# Nanobody substitutions against a bacterial DsrE family protein

The target is a bacterial DsrE family protein: MQKILIVAHASPYGTEKLFNSLRIALALKDQTEQDVDLKIFLMSDAVFGALKQQTTPDLSYNLQQMFEILSAQQVPILLCKTCAQARGVNTDMLLEGAEIGTLQDLTRWTLDADKVMHI

The starting nanobody, numbered sequentially rather than by an antibody scheme: EVQLVESGGGLVQPGGSLRLSCAASRFTISIHELYWVRQAPGKGLEWVSEINWNGSDTKYPDSVKGRFTISRDNAKNTLYLQMNSLRPEDTAVYYCAAVKLYEPGATWENPSYRGQGTLVTVSS

The predicted pose of the binder on its target:
């Protein structure tokens, strides 16, 4: 069992970094070589990626769907409280399975993880 | 090493029914978009059904809509196609295909994984 923490920092749109964070997360859950205990923490503009009712205009990646799959795979998803508050994001605006957490949660997850990825 | 194995094909009379199965091994289907595609003799590939990762959304072209039903059982790692009211033009090799949602460029025409196919012949 590998304990992996992904800390995502980037805006959901205008860059591919949040998409790549979720892409890596899904690939980690898809592989069968090793059991993975995966957790995701969203900071800065990445908090906007967890909003519900996102609709992309093109037939490209659906970030909402990627978050929904990860949640269905029992991957905990926390948003930085300070980052969410600064951006006017509250719990009622979030996809099911995403919750507001604290810097204390992030530090506890970091200390518990075998690998930490900041993207 | 990854395998998709189709079964359930055969000879059937017009108006008949068949149920195709696709068993996956060495990967789990639960996070993948799945397709049935077919290739009639001397023709190109045609998609005939699409199902999203949890089975909540299914799609069909007009040529099979109302006659074919795609379903998935993620616990059994298996995809199904129920084909009713079969017609001679449904004669084809039927393939199941998996597309990884997180991989750019994968499509039903060039999927992440595809099986060997099962032959369906609809003839009197």
């Amino acid at each position: 069992m590998q304990k992996i923490l992904i800390v995502a920092h980037a805006s959901p749109y205008g860059t591919e970094k949040l998409f790549n964070s979720l892409r890596i997360a899904l690939a980690l859950k898809d592989q069968t070589e090793q059991d993975v205990d995966l957790k995701i923490f969203l900071m800065s503009d990445a908090v906007f990626g967890a909003l519900k009712q996102q609709t992309t205009p093109d037939l490209s990646y659906n970030l909402q769907q990627m978050f929904e799959i990860l949640s269905a795979q029992q991957v905990p998803i926390l948003l930085c409280k300070t980052c969410a508050q600064a951006r006017g994001v509250n719990t009622d605006m979030l996809l099911e399975g995403a919750e507001i957490g604290t810097l204390q949660d992030l530090t506890r997850w970091t200390l518990d993880a075998d690998k930490v990825m900041h993207i | 090493e990854v395998q998709l194995v189709e079964s359930g094909g055969g000879l059937v009379q017009p108006g008949g029914s068949l149920r195709l199965s696709c068993a996956a091994s060495r990967f789990t289907i639960s996070i993948h978009e799945l397709y049935w595609v077919r290739q009639a003799p001397g023709k190109g590939l045609e998609w005939v059904s699409e199902i999203n990762w949890n089975g909540s959304d299914t799609k069909y072209p007009d040529s099979v809509k109302g006659r074919f039903t795609i379903s998935r059982d993620n616990a059994k790692n298996t995809l199904y196609l129920q084909m009713n009211s079969l017609r001679p033009e449904d004669t084809a090799v039927y393939y199941c295909a998996a597309v990884k949602l997180y991989e750019p460029g994968a499509t039903w025409e060039n999927p992440s994984y595809r099986g060997q196919g099962t032959l369906v012949t609809v003839s009197s």

All structures and binding outcomes here are computed predictions, with nothing measured.

## Round 1: I31H and Y102S

Together, I31H and Y102S are predicted to weaken binding sharply. In the starting binder, I31 in CDR1 rests against target D30, I69 and Q73. Binder Y102 in CDR3 lies along target R23, L26, A27 and D30, hydrogen-bonding to D30 and, through its own backbone, to R23.

Serine could hardly cover that surface, but the variant cannot be placed reliably, and either substitution may be responsible. The starting design remains the parent sequence.

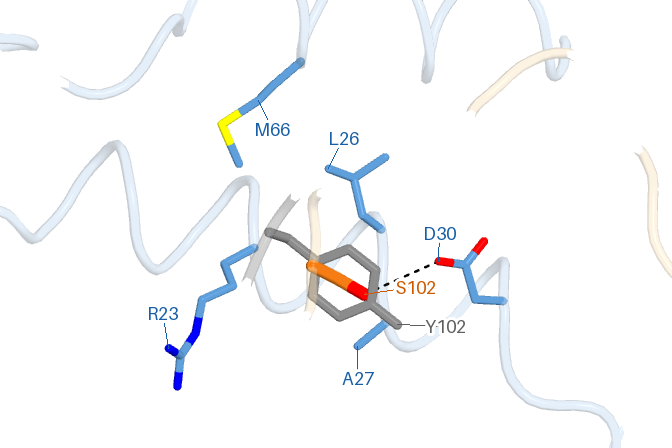
Y102S, with the old side chain in gray, the new one in orange, and target R23, L26, A27, D30 and M66 in blue. Each close-up shows one of several predicted models, with close polar atoms joined by dashes; the description keeps to bonds found in a majority of the models.

## Round 2: T28N and L101V

T28N with L101V is predicted to boost binding, and both enter the parent sequence. In CDR1, T28 only grazes target D30, whereas the N28 amide hydrogen-bonds to target Q73. In CDR3, V101 keeps leucine's contact with target Q65 and adds target I69, a suitable hydrophobic partner.

Either gain could matter, and the pair comes out ahead even though binder Y102 loses its backbone hydrogen bond to target R23.

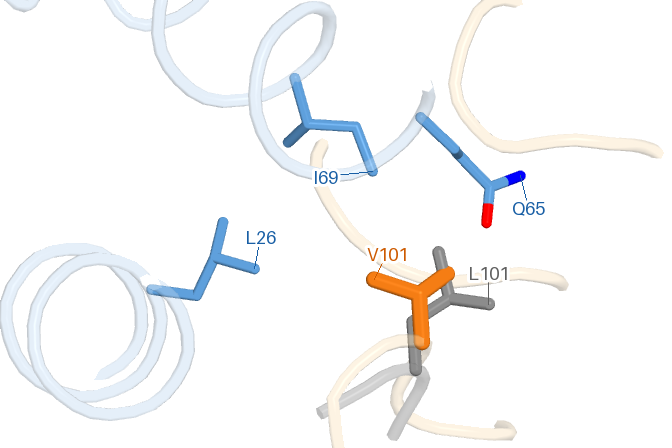
L101V beside target L26, Q65 and I69.

## Round 3: H32Y and A106L

Combining H32Y and A106L is predicted to be beneficial, so both are carried forward. In CDR1, Y32 preserves histidine's hydrogen bond to target D30 and also lays its larger ring against that residue. CDR3 position 106 makes no lasting target contact as alanine or leucine.

Elsewhere, binder E103 gains a salt bridge to target R23, while binder N28 loses its bond to target Q73. The added packing and charge pairing may explain the gain, though an indirect contribution from L106 remains possible.

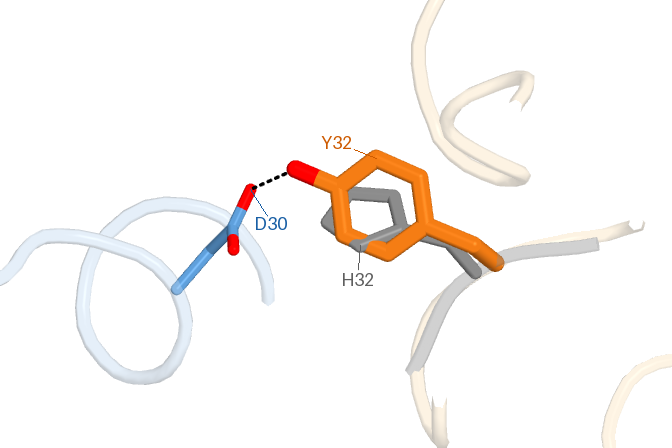
H32Y next to target D30.

## Round 4: Y32R and P104D

Y32R plus P104D is predicted to diminish binding greatly, and neither is kept. Binder R32 replaces tyrosine's hydrogen bond and packing with a salt bridge to target D30. In CDR3, P104 sits against target F19, but D104 leaves that ring and merely brushes target S60. The bridge from binder E103 to target R23 also disappears.

The new charge pair apparently cannot offset these losses, and aspartate is a poor chemical match for a phenylalanine surface.

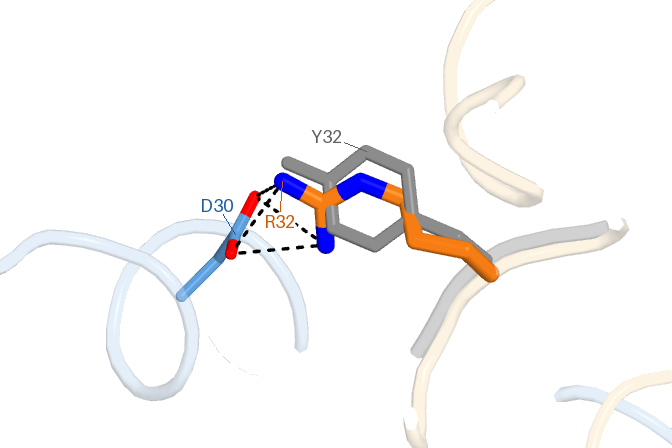
Y32R with target D30.

## Round 5: I31Q

On its own, I31Q is predicted to be strongly deleterious, so the parent sequence keeps isoleucine. Binder I31 contacts target D30, I69 and Q73. Glutamine lies against target L26, D30 and I69, and hydrogen-bonds to Q73 and the L26 backbone.

These contacts look favorable and do not explain the drop. One possibility is that stripping water from the amide costs more than its new bonds repay.

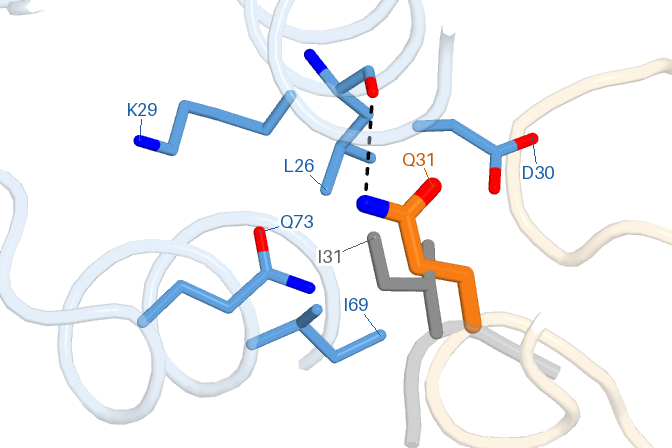
I31Q among target L26, K29, D30, I69 and Q73.

## Round 6: K100L

K100L is predicted to weaken binding severely and is discarded. K100 in CDR3 has only a glancing contact with target D30, and the leucine variant has no dependable bound arrangement.

So small a contact does not account for the loss. Lysine may support the loop's shape or supply useful positive charge near the target aspartate.

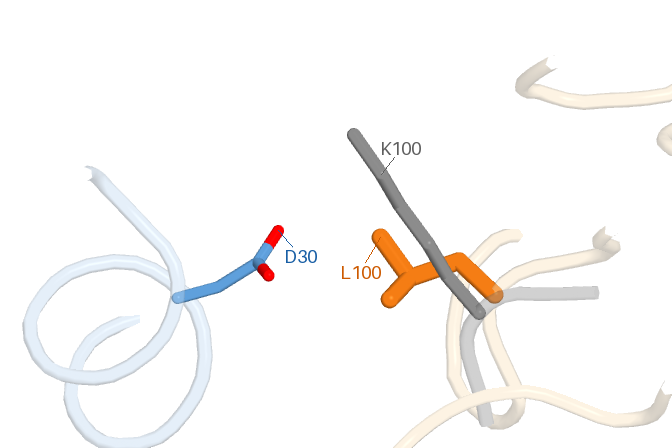
K100L near target D30.

## Round 7: Y32H and Y102D

Pairing Y32H with Y102D is predicted to be highly deleterious, leaving the parent sequence unchanged. Both binder tyrosines hydrogen-bond to target D30, and Y102 also covers target R23, L26 and A27. The variant's contacts are too uncertain to read.

Histidine at binder position 32 is accommodated in the starting design, which casts suspicion on Y102D. It removes a ring and could bring a negative charge near target D30, but its effect is not isolated.

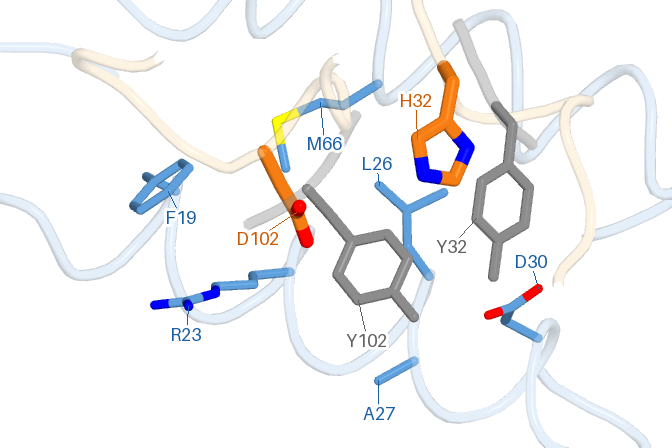
Y102D and Y32H with target F19, R23, L26, A27, D30 and M66.

## Round 8: I31F

I31F is predicted to strengthen binding and joins the parent sequence. Binder F31 retains isoleucine's contacts with target D30, I69 and Q73 and extends to L26 and K29. Binder S30 gives up a hydrogen bond to target Q73.

The broad, nonpolar ring probably fills the space between these helical stretches of the target more completely, enough to outweigh the lost bond.

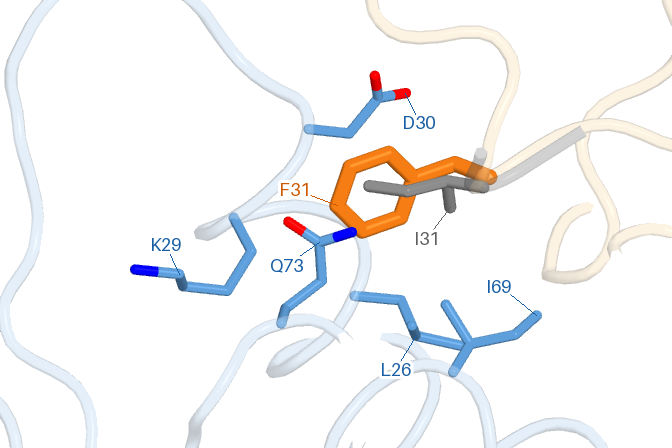
I31F surrounded by target L26, K29, D30, I69 and Q73.

## Round 9: F31T and P104M

F31T alongside P104M is predicted to diminish binding steeply, and the pair is dropped. Of the target patch that binder F31 covers, threonine reaches only I69. Binder M104 keeps proline's contact with target F19 and adds target Y61.

The shrunken CDR1 footprint is the more visible cause, although replacing proline could also loosen CDR3.

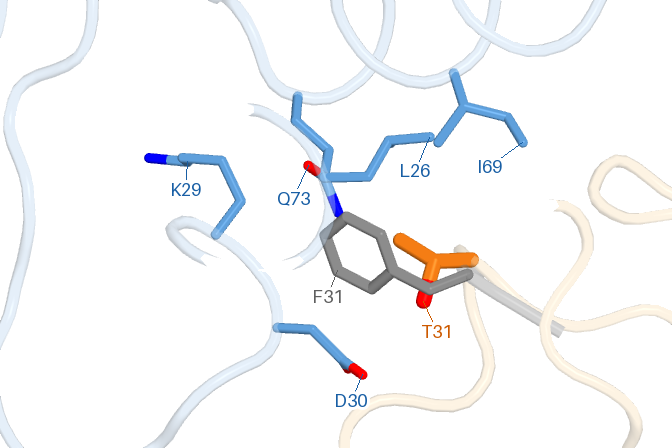
F31T with target L26, K29, D30, I69 and Q73.

## Round 10: Y102M and E103W

Y102M and E103W together are predicted to weaken binding greatly, so neither is adopted. In the parent sequence, Y102 again has its backbone bond to target R23, along with its ring packing and its bond to target D30. Binder E103 pairs with the same arginine.

No trustworthy placement emerges for the variant. Methionine lacks tyrosine's ring and hydroxyl, and tryptophan cannot form a salt bridge, so both may contribute.

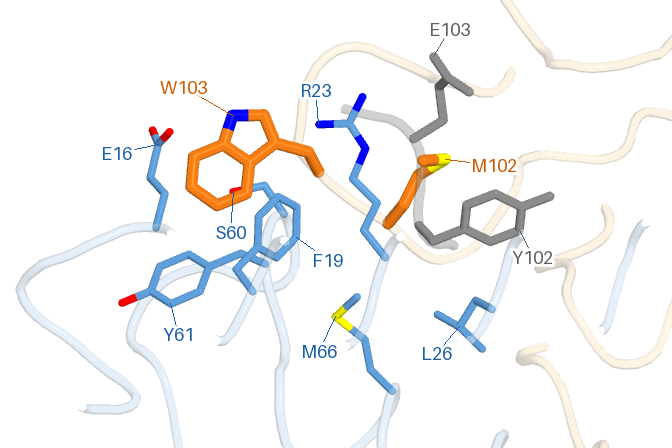
Y102M and E103W with target residues including F19, R23, L26 and Y61.

## Round 11: Y32R and Y102H

The combination of Y32R and Y102H is predicted to be severely deleterious, and the parent sequence stands. It replaces both binder tyrosines that bond to target D30, leaving the binding geometry unresolved.

Arginine could in principle pair with that aspartate, but the smaller, more polar histidine may cover target L26 and A27 poorly.

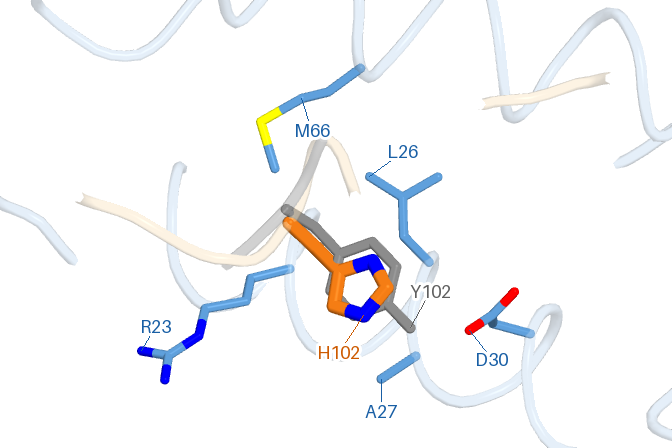
Y102H beside target R23, L26, A27, D30 and M66.

## Round 12: W53M and Y102M

W53M with Y102M is predicted to diminish binding drastically and is not retained. W53 in CDR2 spreads over target Q65, E68, I69 and A72, while binder Y102 covers the target helix from R23 to D30.

Where the methionines would sit is uncertain. Flexible chains plausibly make poor replacements for flat, rigid rings, even when they are hydrophobic.

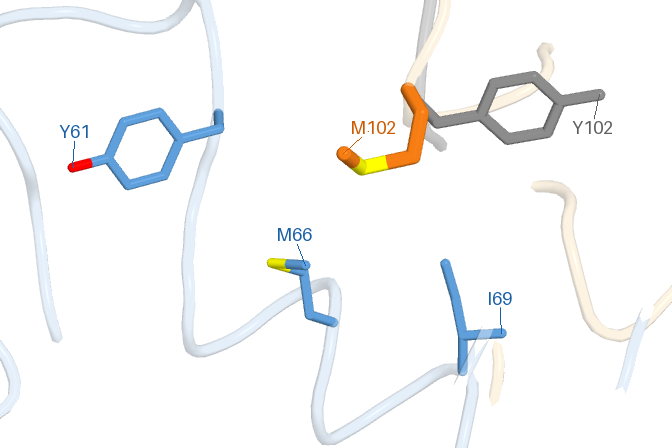
Y102M, with the old binder laid onto the new pose, near target Y61, M66 and I69.

## Round 13: Y32F

Y32F is predicted to be neutral, and tyrosine stays in the parent sequence. Without the hydroxyl, binder F32 loses the hydrogen bond to target D30 and only skims that residue.

This suggests the bond adds little net benefit, perhaps because water satisfies the aspartate about as well.

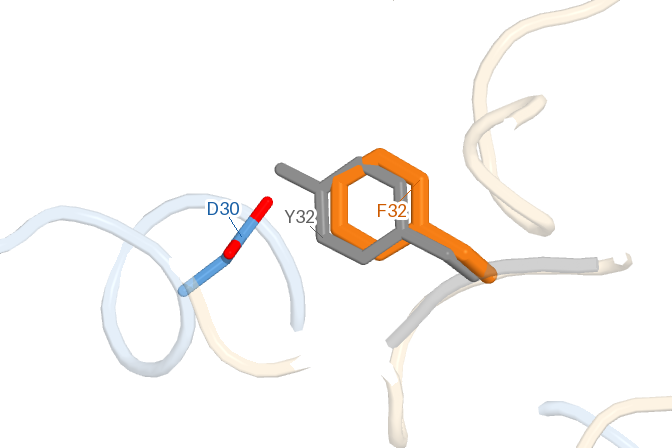
Y32F alongside target D30.

## Round 14: F31N and W53S

Making both F31N and W53S is predicted to weaken binding sharply, and both are set aside. The binder's original rings meet the target around I69, between them covering parts of both helical stretches. Neither small polar replacement holds a persistent contact, and the nanobody adopts a different pose.

The rings probably help fix its orientation, though their separate roles cannot be distinguished here.

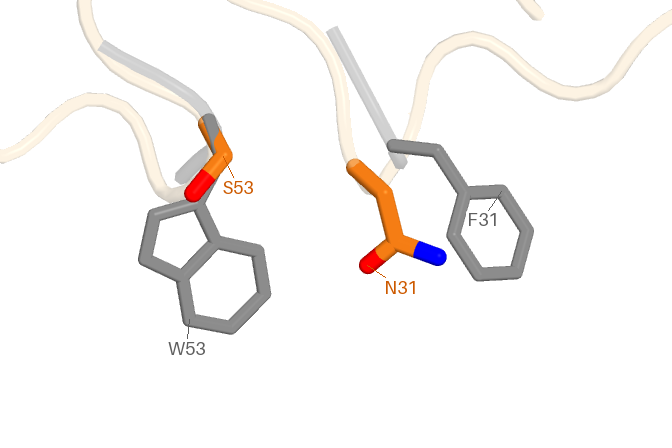
F31N and W53S, with the old binder laid onto the new pose and no target residue close enough to draw.

## Round 15: F31L and P104V

F31L plus P104V is predicted to diminish binding, so the parent sequence is retained. Binder L31 touches target D30 and Q73 but loses phenylalanine's reach to L26, K29 and I69. Binder V104 still meets target F19, and binder S30 regains its hydrogen bond to target Q73.

Staying nonpolar may explain why the loss is milder than in round 9, but reduced coverage or a looser CDR3 could still carry a cost.

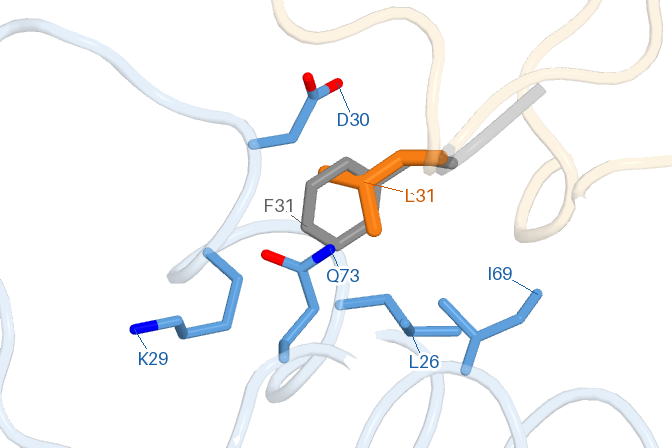
F31L among target L26, K29, D30, I69 and Q73.

## The resulting design and what this target wants

The best design carries T28N, I31F, H32Y, L101V and A106L. It is predicted to bind far better than the starting nanobody, with moderate confidence in the modelled interface.

Its sequence: EVQLVESGGGLVQPGGSLRLSCAASRFNISFYELYWVRQAPGKGLEWVSEINWNGSDTKYPDSVKGRFTISRDNAKNTLYLQMNSLRPEDTAVYYCAAVKVYEPGLTWENPSYRGQGTLVTVSS

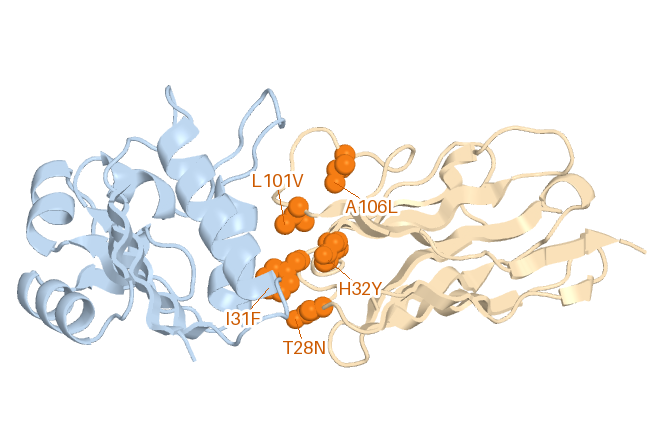
The whole final complex, with the target pale blue, the binder pale orange and side chains that differ from the start as orange spheres.

The predictions favor aromatic side chains laid across the target's helices. The clearest case is binder F31, which spans target L26, K29, D30, I69 and Q73. Binder W53 covers target Q65, E68, I69 and A72, and binder Y102 combines packing with hydrogen bonds to target R23 and D30, although these two rings are only ever replaced in paired substitutions.

Around that core, the favored binder has a compact hydrophobic V101 against target I69, an acidic E103 facing target R23, and P104 against target F19. Binder position 32 accepts tyrosine or phenylalanine, and K100 is worth preserving despite its slight contact.

The predictions argue against polar residues at binder position 31, against shrinking the core rings, and against trading nonpolar coverage for an extra hydrogen bond or salt bridge.